The surface covered by the binder was largely helical, with a short stretch of strand and a loop alongside, and it combined hydrophobic side chains with several acidic ones. It belonged to the addiction module toxin RelE from Coriobacteriia, and the binder was an antibody Fv. All structures were computed rather than measured, and every verdict on binding was a prediction drawn from the modelled interface.

Target sequence: MPSVELRIADEFVEALAEVYSEHVLAGIEMALNSLKLFPESGSPRVRQSLIARYGEGLRQLVVSHFVIVYRYRSNTVDALALVYGPTIV

Starting design: VH: QVQLVQSGAEVKKPGSSVKVSCKASGYTFTYSSMHWVRQAPGQGLEWIGVIYPRDGDTAYNQKFKGRATITADKSTSTAYMELSSLRSEDTAVYYCARNFYFAGVPTWRSNVWGQGTLVTVSS VL: QIQLTQSPSSLSASVGDRVTITCSASSSIDDLYWYQQKPGKAPKAWIYKASRLQSGVPSRFSGSGSGTDYTLTISSLQPEDFATYYCQQYSNDRWTFGGGTKVEIK

Backbone model:
């Protein structure tokens, strides 16, 4: 299989800079690396507020208290946002 | 707030060594690369090398290989650049600059530079 | 070893002028970055990934290009734009800088 390209959006990077736990960072890193192998493993059931903000075609993964919001298309994973806590509303 | 704070100006004699420090705060030190760049008076920017603090890996500009040593101390979130066998042409402002690095992807939006350290090499 | 050649090395222009600075790579690169440096200060990240403005950069700045040829354009030069601009690329852990372009306001 061709290698999946990972891109990390600027908003995601800014959120990462606010994460000070090395354990949590390692978990997020492992999740992103897993998407290079299994890009469709995240749930396509994404809240409407996130779809309104980031567009269609989203998937999400939960890591600790964070949600990784990403899009997979054209052999590329775009990590779009790192959101604190699953939004219940 | 991400900050890089460098050690103070130094005056050195030819043939000696200098070690410049760069203390990082406001981010997780091991999820970044730390670059060193110098600028001689009136001249452009010259890359010296890089360290990845997580594993201690380094790479150097060939021009400085054998004279420059870049290290990092994870416990104090501090990077160091030591330049040996100093000559007058090593007179420059030395900068540290960090890139955020995550999941094999370098990120450039949050590129941060230290304030610079003037090193003067004179007899 | 990729080399970056900036042109011109310096220029003088009037307030309101359109200014274009070029950066040519010796071989194709994926991304180009621009820095602004004022005298006595550290360089500031200005444009990343060839065309994306850093936060706080005025919209009169733009970047374009791909492959080997890149430009930075100031659509209407302002007095605070007096600075030296450097292009930069990242490859195999290494940073390469262009020689810089000094912009002076008449």

Numbering ran sequentially along each chain. Binder residues are prefixed VH or VL, and unprefixed residues belong to the target. Each variant was made from the baseline, the best design up to that point, and compared with it.

The first variant, VH F102K, replaced a CDR-H3 phenylalanine that lay among I8, L16, L25, I28, E29 and L32. With this mutation, the model suggested, the binder may well have bound less avidly. No reliable pose emerged, but a charged amine was probably a poor match for so hydrophobic a patch.

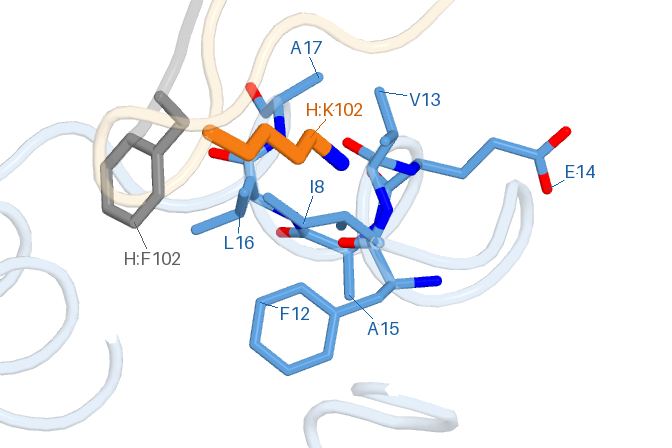
VH F102K overlaid on the baseline pose near I8, V13 and L16, with the old side chain in gray, the new one in orange and target residues in blue. Dashes in these pictures mark polar contacts in a single prediction; the text follows the consensus of the predictions, so the two can differ.

VH R109I replaced a CDR-H3 arginine that only grazed E14. On this prediction, the mutation would make binding about the same, and it was not retained. The isoleucine rested against D10 instead, so one peripheral contact seemed to have been traded for another of similar worth.

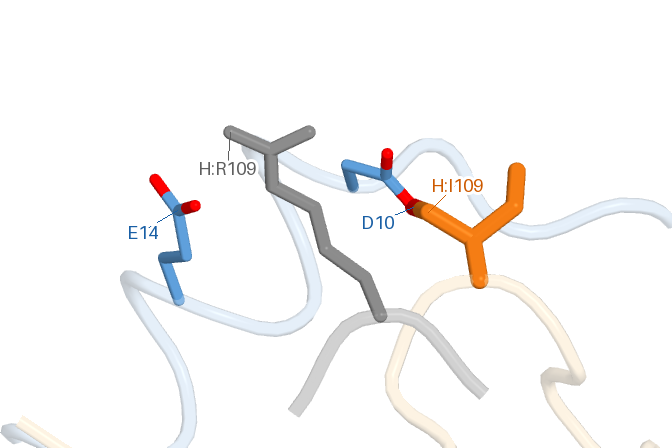
VH R109I with target residues D10 and E14.

VH F102S put a small polar residue in place of the ring that reached from I8 and L16 to L32. The variant likely ranked far below the baseline in predicted binding. It could not be placed on the target with confidence; presumably serine supplied neither the bulk nor the nonpolar surface to cover the patch.

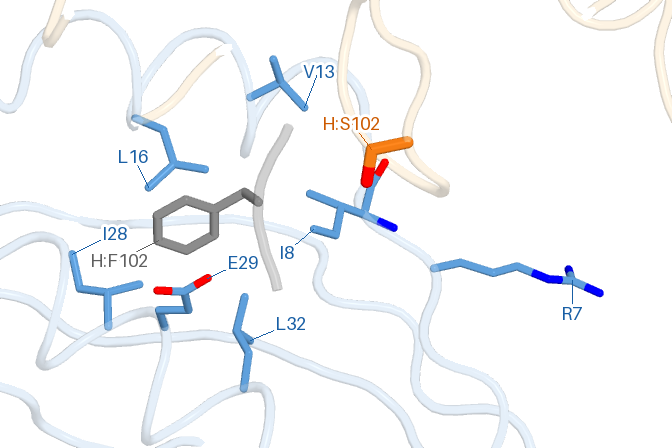
VH F102S overlaid on the baseline pose among I8, L16, I28, E29 and L32.

VH Y31L/VL Y48M removed two tyrosines. VH Y31, in CDR-H1, lay against L25 and E29 and hydrogen-bonded to E29 and the A26 backbone, while the framework residue VL Y48 touched and hydrogen-bonded to D10. With the pair, the predicted hold on the target was essentially unchanged, and the baseline stood. VH L31 kept only L25, VL M48 had no stable partner, and VH T28 parted from L25. The contacts did not explain why these losses cost so little.

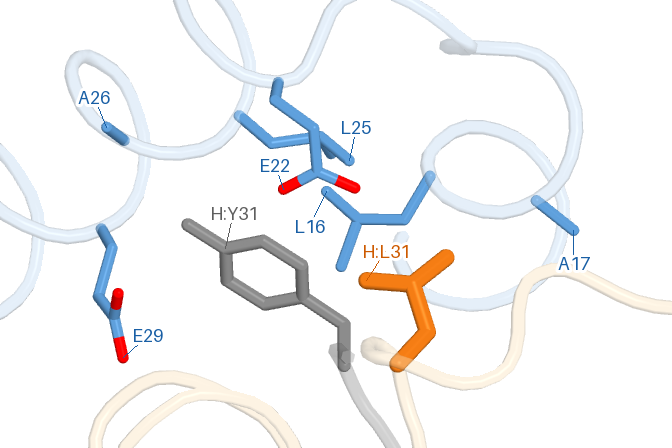
VH Y31L with target residues L25, A26 and E29.

VH T107D introduced an acid into CDR-H3 where threonine had touched V13. With it, the modelled binder may well have bound far more avidly, and the variant became the baseline. The aspartate sat against E14, despite their like charges. Elsewhere, VH F100 gained A17 and L25 and VH V105 gained V13, while VH A103 lost L32 and its backbone hydrogen bonds to E29 and K36. The benefit may have come from the loop settling differently on the hydrophobic surface, since the acid's own contacts did not account for it.

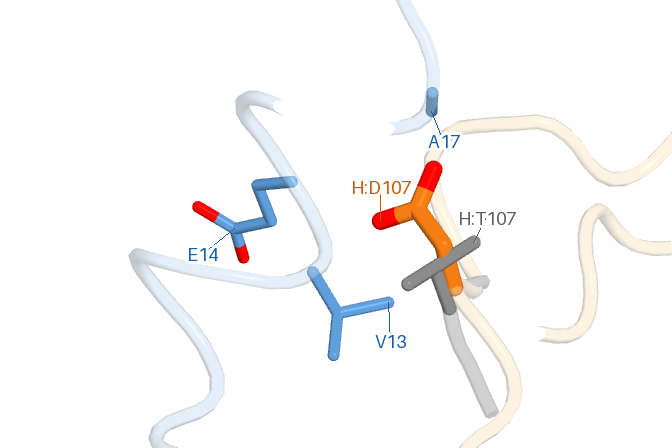
VH T107D near V13, E14 and A17, with the earlier binder overlaid on the variant's pose.

VH T30K/Y31E altered neighbouring CDR-H1 residues. VH T30 had touched and hydrogen-bonded to E22, and VH Y31 had met L25 and hydrogen-bonded to E29. On this prediction, the pair would make binding much weaker. VH K30 formed a salt bridge with E22, but VH E31 lay near the like charge of E29. The pose shifted, restoring the earlier VH A103 contacts and detaching VH T28 from Y20, E22 and L25. Repulsion and loss of the ring were plausible causes, although neither mutation was tested alone.

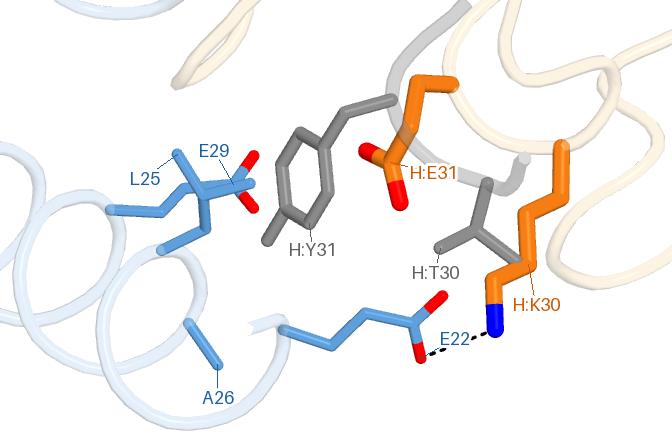
VH T30K/Y31E with target residues E22, L25, A26 and E29.

VH R109N replaced an arginine that, in this baseline, lay against E14 and hydrogen-bonded to its backbone. The variant likely ranked far below the baseline in computed binding, and no dependable pose was obtained. With VH D107 now beside E14, a positive charge may have been needed to offset the two acids, which would explain why arginine had been dispensable earlier.

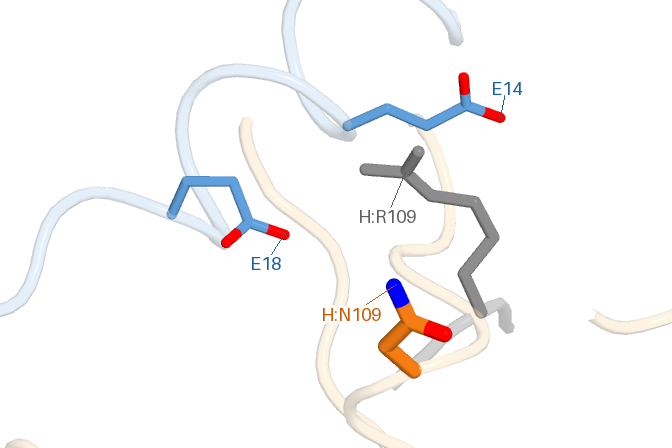
VH R109N overlaid on the baseline pose near E14 and E18.

VH R109V exchanged the same arginine, with its contacts to E14, for a small branched hydrophobe. The predicted hold on the target loosened greatly, and the pose was again uncertain. The contrast with the similar isoleucine, tolerated before VH T107D, suggested that the needs of this position depended on its surroundings.

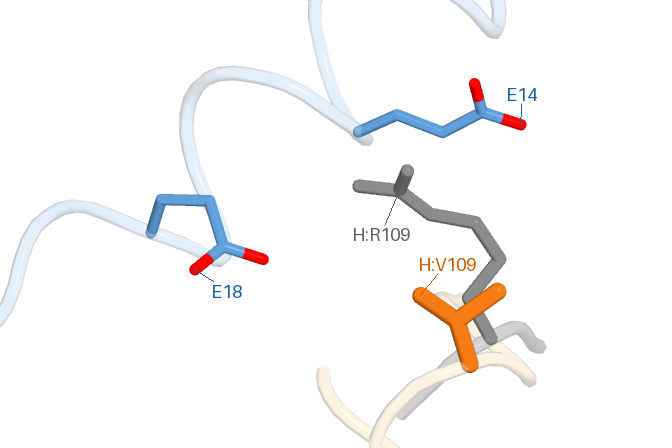
VH R109V overlaid on the baseline pose near E14 and E18.

VH T30L removed the threonine that touched and hydrogen-bonded to E22. With leucine, the binder may well have bound more avidly in the model, and the mutation was carried forward. VH L30 still lay against E22, and the backbones of VH F29 and VH L30 both hydrogen-bonded to that acid. VH T28 exchanged its hydrogen bond to the Y20 backbone for packing against Y20. The loop probably cradled E22 better through its main chain.

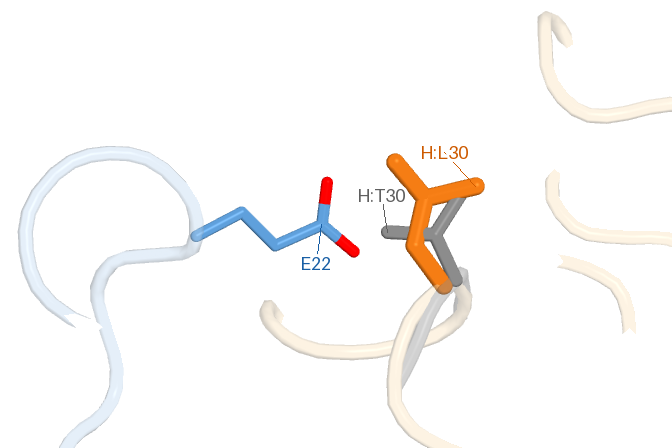
VH T30L with target residue E22.

VL R52Y changed a CDR-L2 arginine that had no persistent contact with the target. On this prediction, the mutation would make binding weaker. Tyrosine found no partner either, so direct contacts offered no explanation; a longer-range attraction to the acidic surface may have been lost.

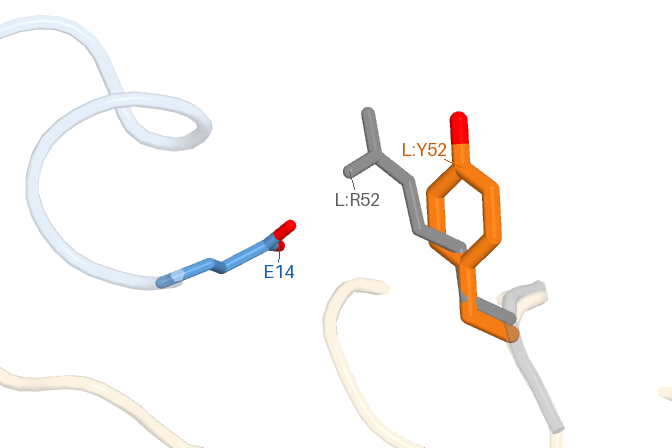
VL R52Y with target residue E14.

VH F102I kept a hydrophobic residue where the ring had met I8, L16, L25, I28, E29 and L32. The modelled variant likely ranked below the baseline as a binder. Isoleucine reached only L16 and E29. The pose shifted, adding contacts at VH Y31 and VH A103 but pulling VH T28 off the target. Hydrophobicity alone seemed insufficient without the reach and flat face of phenylalanine.

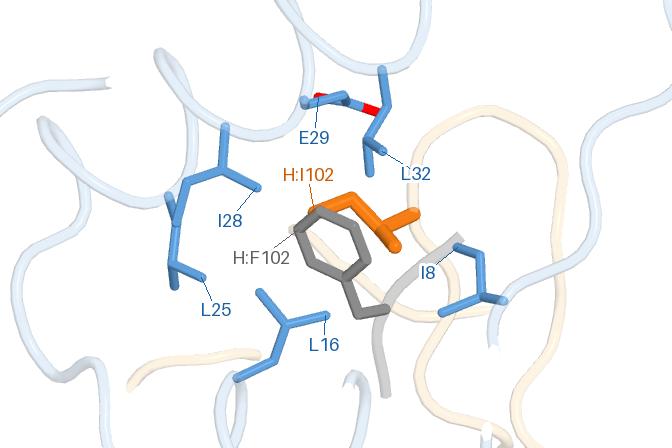
VH F102I among target residues I8, L16, L25, I28, E29 and L32.

VH Y31V/V105I altered both CDR-H1 and CDR-H3. The tyrosine had touched E22 and L25 and hydrogen-bonded to E29 and the A26 backbone, and the valine had touched V13. With the pair, the computed hold on the target loosened sharply. VH V31 retained only L25, and VH I105 moved to L6 and I8. In the shifted pose, VH T28 left E22 and L25 and VH F29 lost its bond to E22. New contacts, including a salt bridge from VH K74 to E22, apparently did not compensate, and the effects of the two mutations could not be separated.

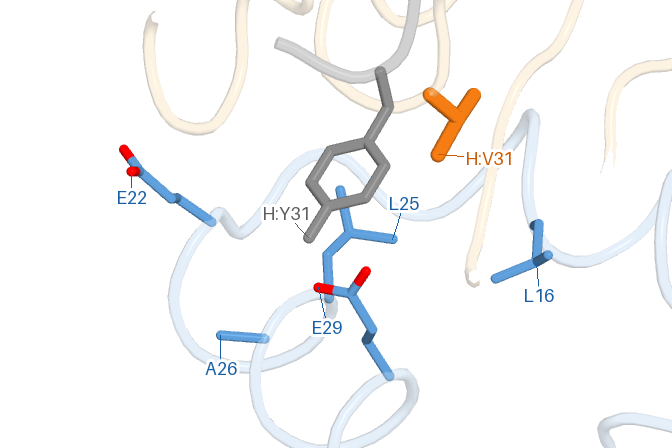
VH Y31V with target residues E22, L25, A26 and E29.

VH T28N replaced a CDR-H1 threonine nestled against Y20, E22 and L25. With asparagine, the modelled binder may well have bound less avidly. The new residue hydrogen-bonded to E22, but the pose moved and VH F29 and VH L30 let go of that acid, although VH A103 regained its earlier contacts. The compact, branched threonine probably helped to seat CDR-H1.

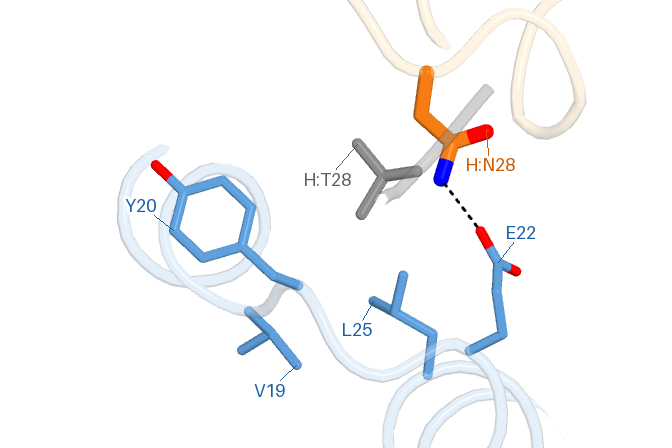
VH T28N with target residues V19, Y20, E22 and L25.

VH A103M lengthened a CDR-H3 alanine that scarcely reached I8. On this prediction, the mutation would make binding stronger, and it joined the baseline. Methionine lay against I8, E29 and L32. Its flexible, nonpolar side chain appeared to extend coverage of the patch occupied by VH F102 without disturbing other contacts.

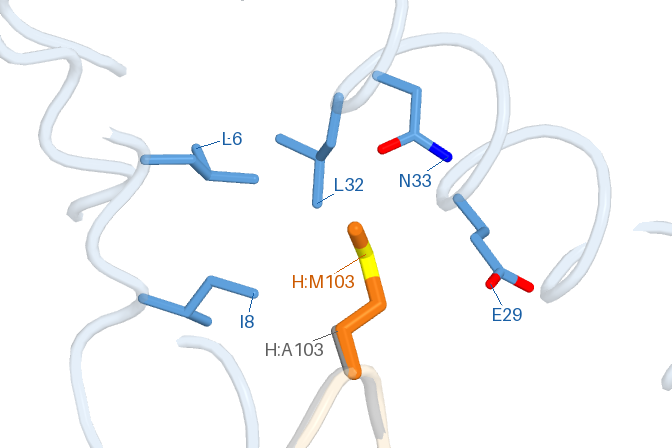
VH A103M with target residues L6, I8, E29 and L32.

VH F100L replaced a CDR-H3 ring that spanned V13, L16, A17 and L25. The variant likely ranked below the baseline in predicted binding. Leucine kept only L16, and VH T28 lost Y20. VH D107 gained V13 and VL R52 formed a salt bridge with E14, but these seemingly did not make up for the reduced hydrophobic coverage.

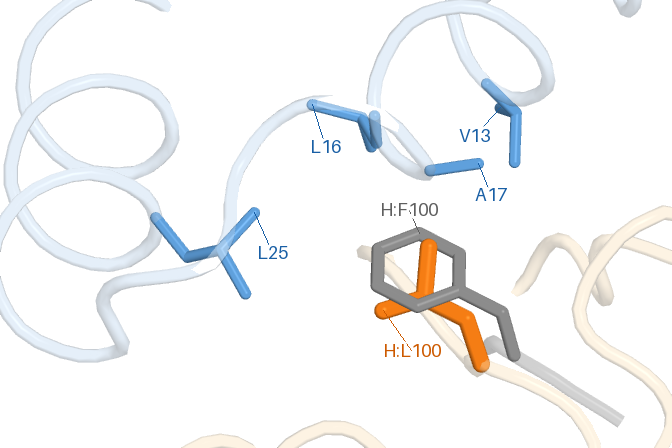
VH F100L with target residues V13, L16, A17 and L25.

VH Y27L/R109K changed a CDR-H1 tyrosine that brushed E22 and the arginine that lay against E14 and bonded to its backbone. With the pair, the predicted hold on the target tightened, and both mutations were kept. VH L27 made no lasting contact and VH K109 only grazed E14, while VL R52 gained a salt bridge to E14. Lysine preserved the positive charge, consistent with the proposed balancing of acids, but neither mutation could be credited separately.

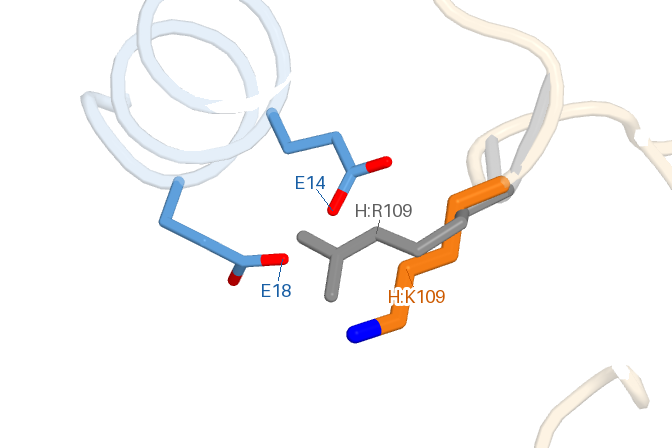
VH R109K with target residues E14 and E18.

VL R52H replaced the arginine now paired with E14. With histidine, the modelled binder may well have bound much as before, and the baseline was retained. Histidine had no stable contact, but VH K109 came to rest against E14 and perhaps compensated for the missing salt bridge.

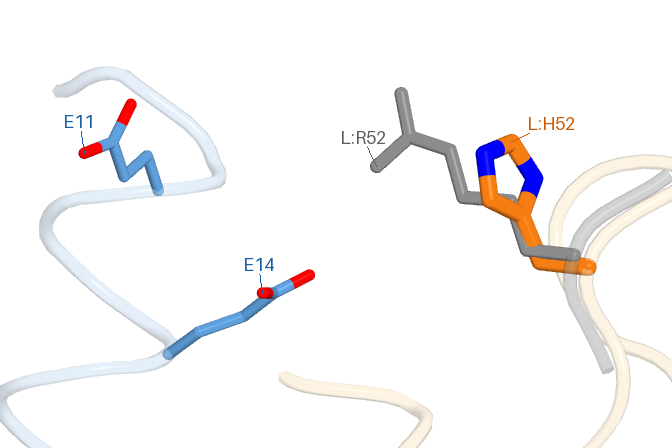
VL R52H with target residues E11 and E14.

VH R54N/F100I replaced a CDR-H2 arginine salt-bridged to E29 and the ring covering V13, L16, A17 and L25. On this prediction, the pair would make binding weaker. VH N54 had no steady partner, and VH I100 reached only L16 and A17. VH Y31 also lost E22, while VH K109 gained E14. The reduced coverage echoed VH F100L, so the cost of losing the salt bridge remained unresolved.

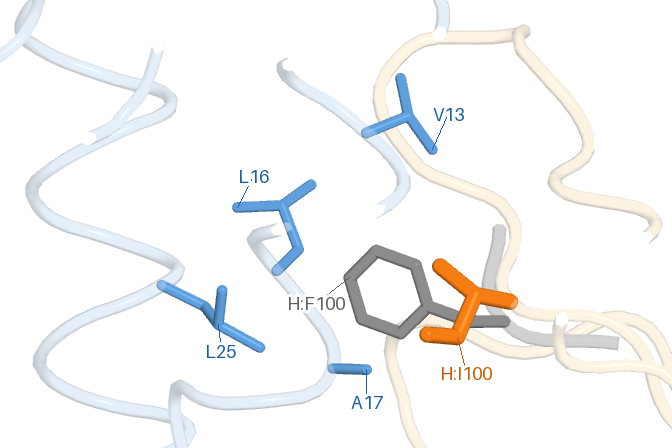
VH F100I with target residues V13, L16, A17 and L25.

The best design overall carried VH Y27L/T30L/A103M/T107D/R109K with an unchanged VL. It ranked far above the starting design in predicted binding, and its interface was modelled with confidence.

Final design: VH: QVQLVQSGAEVKKPGSSVKVSCKASGLTFLYSSMHWVRQAPGQGLEWIGVIYPRDGDTAYNQKFKGRATITADKSTSTAYMELSSLRSEDTAVYYCARNFYFMGVPDWKSNVWGQGTLVTVSS VL: QIQLTQSPSSLSASVGDRVTITCSASSSIDDLYWYQQKPGKAPKAWIYKASRLQSGVPSRFSGSGSGTDYTLTISSLQPEDFATYYCQQYSNDRWTFGGGTKVEIK

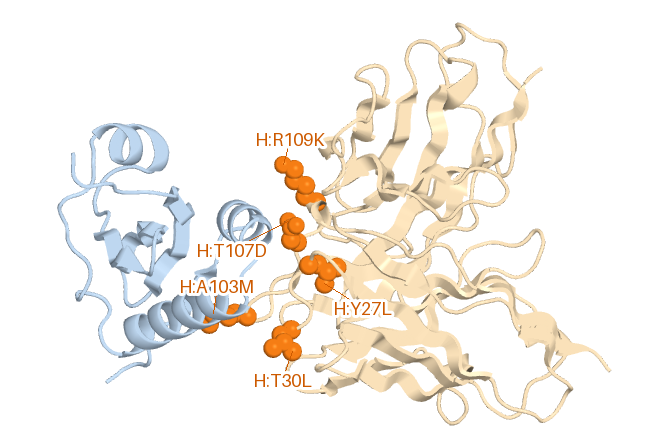
The final complex, with the target in pale blue, the binder in pale orange and side chains that differ from the start as orange spheres.

Taken together, the predictions favored broad hydrophobic coverage by CDR-H3: phenylalanine at VH 100 over V13, L16, A17 and L25, phenylalanine at VH 102 among I8, L16, L25, I28 and L32, and methionine at VH 103 reaching L6, I8 and L32. In CDR-H1, they favored threonine at VH 28 and leucine at VH 30, with the backbone engaging E22. Tyrosine at VH 31 linked L25, A26 and E29, although leucine was tolerated in one paired variant.

Around this core, the preferred design met target acids with bases, pairing VH R54 with E29, VL K49 with D10 and VL R52 with E14, though the last of these bridges was expendable. Aspartate at VH 107 was strongly favored despite its closeness to E14, and in its presence the predictions called for arginine or lysine at VH 109. They disfavored replacing either CDR-H3 phenylalanine with the nonaromatic residues tried, placing tyrosine at VL 52 and, less certainly, bringing an acid close to E29. Variants that shifted the pose and loosened the grip of CDR-H1 around E22 were consistently predicted to bind less well, even when they gained contacts elsewhere.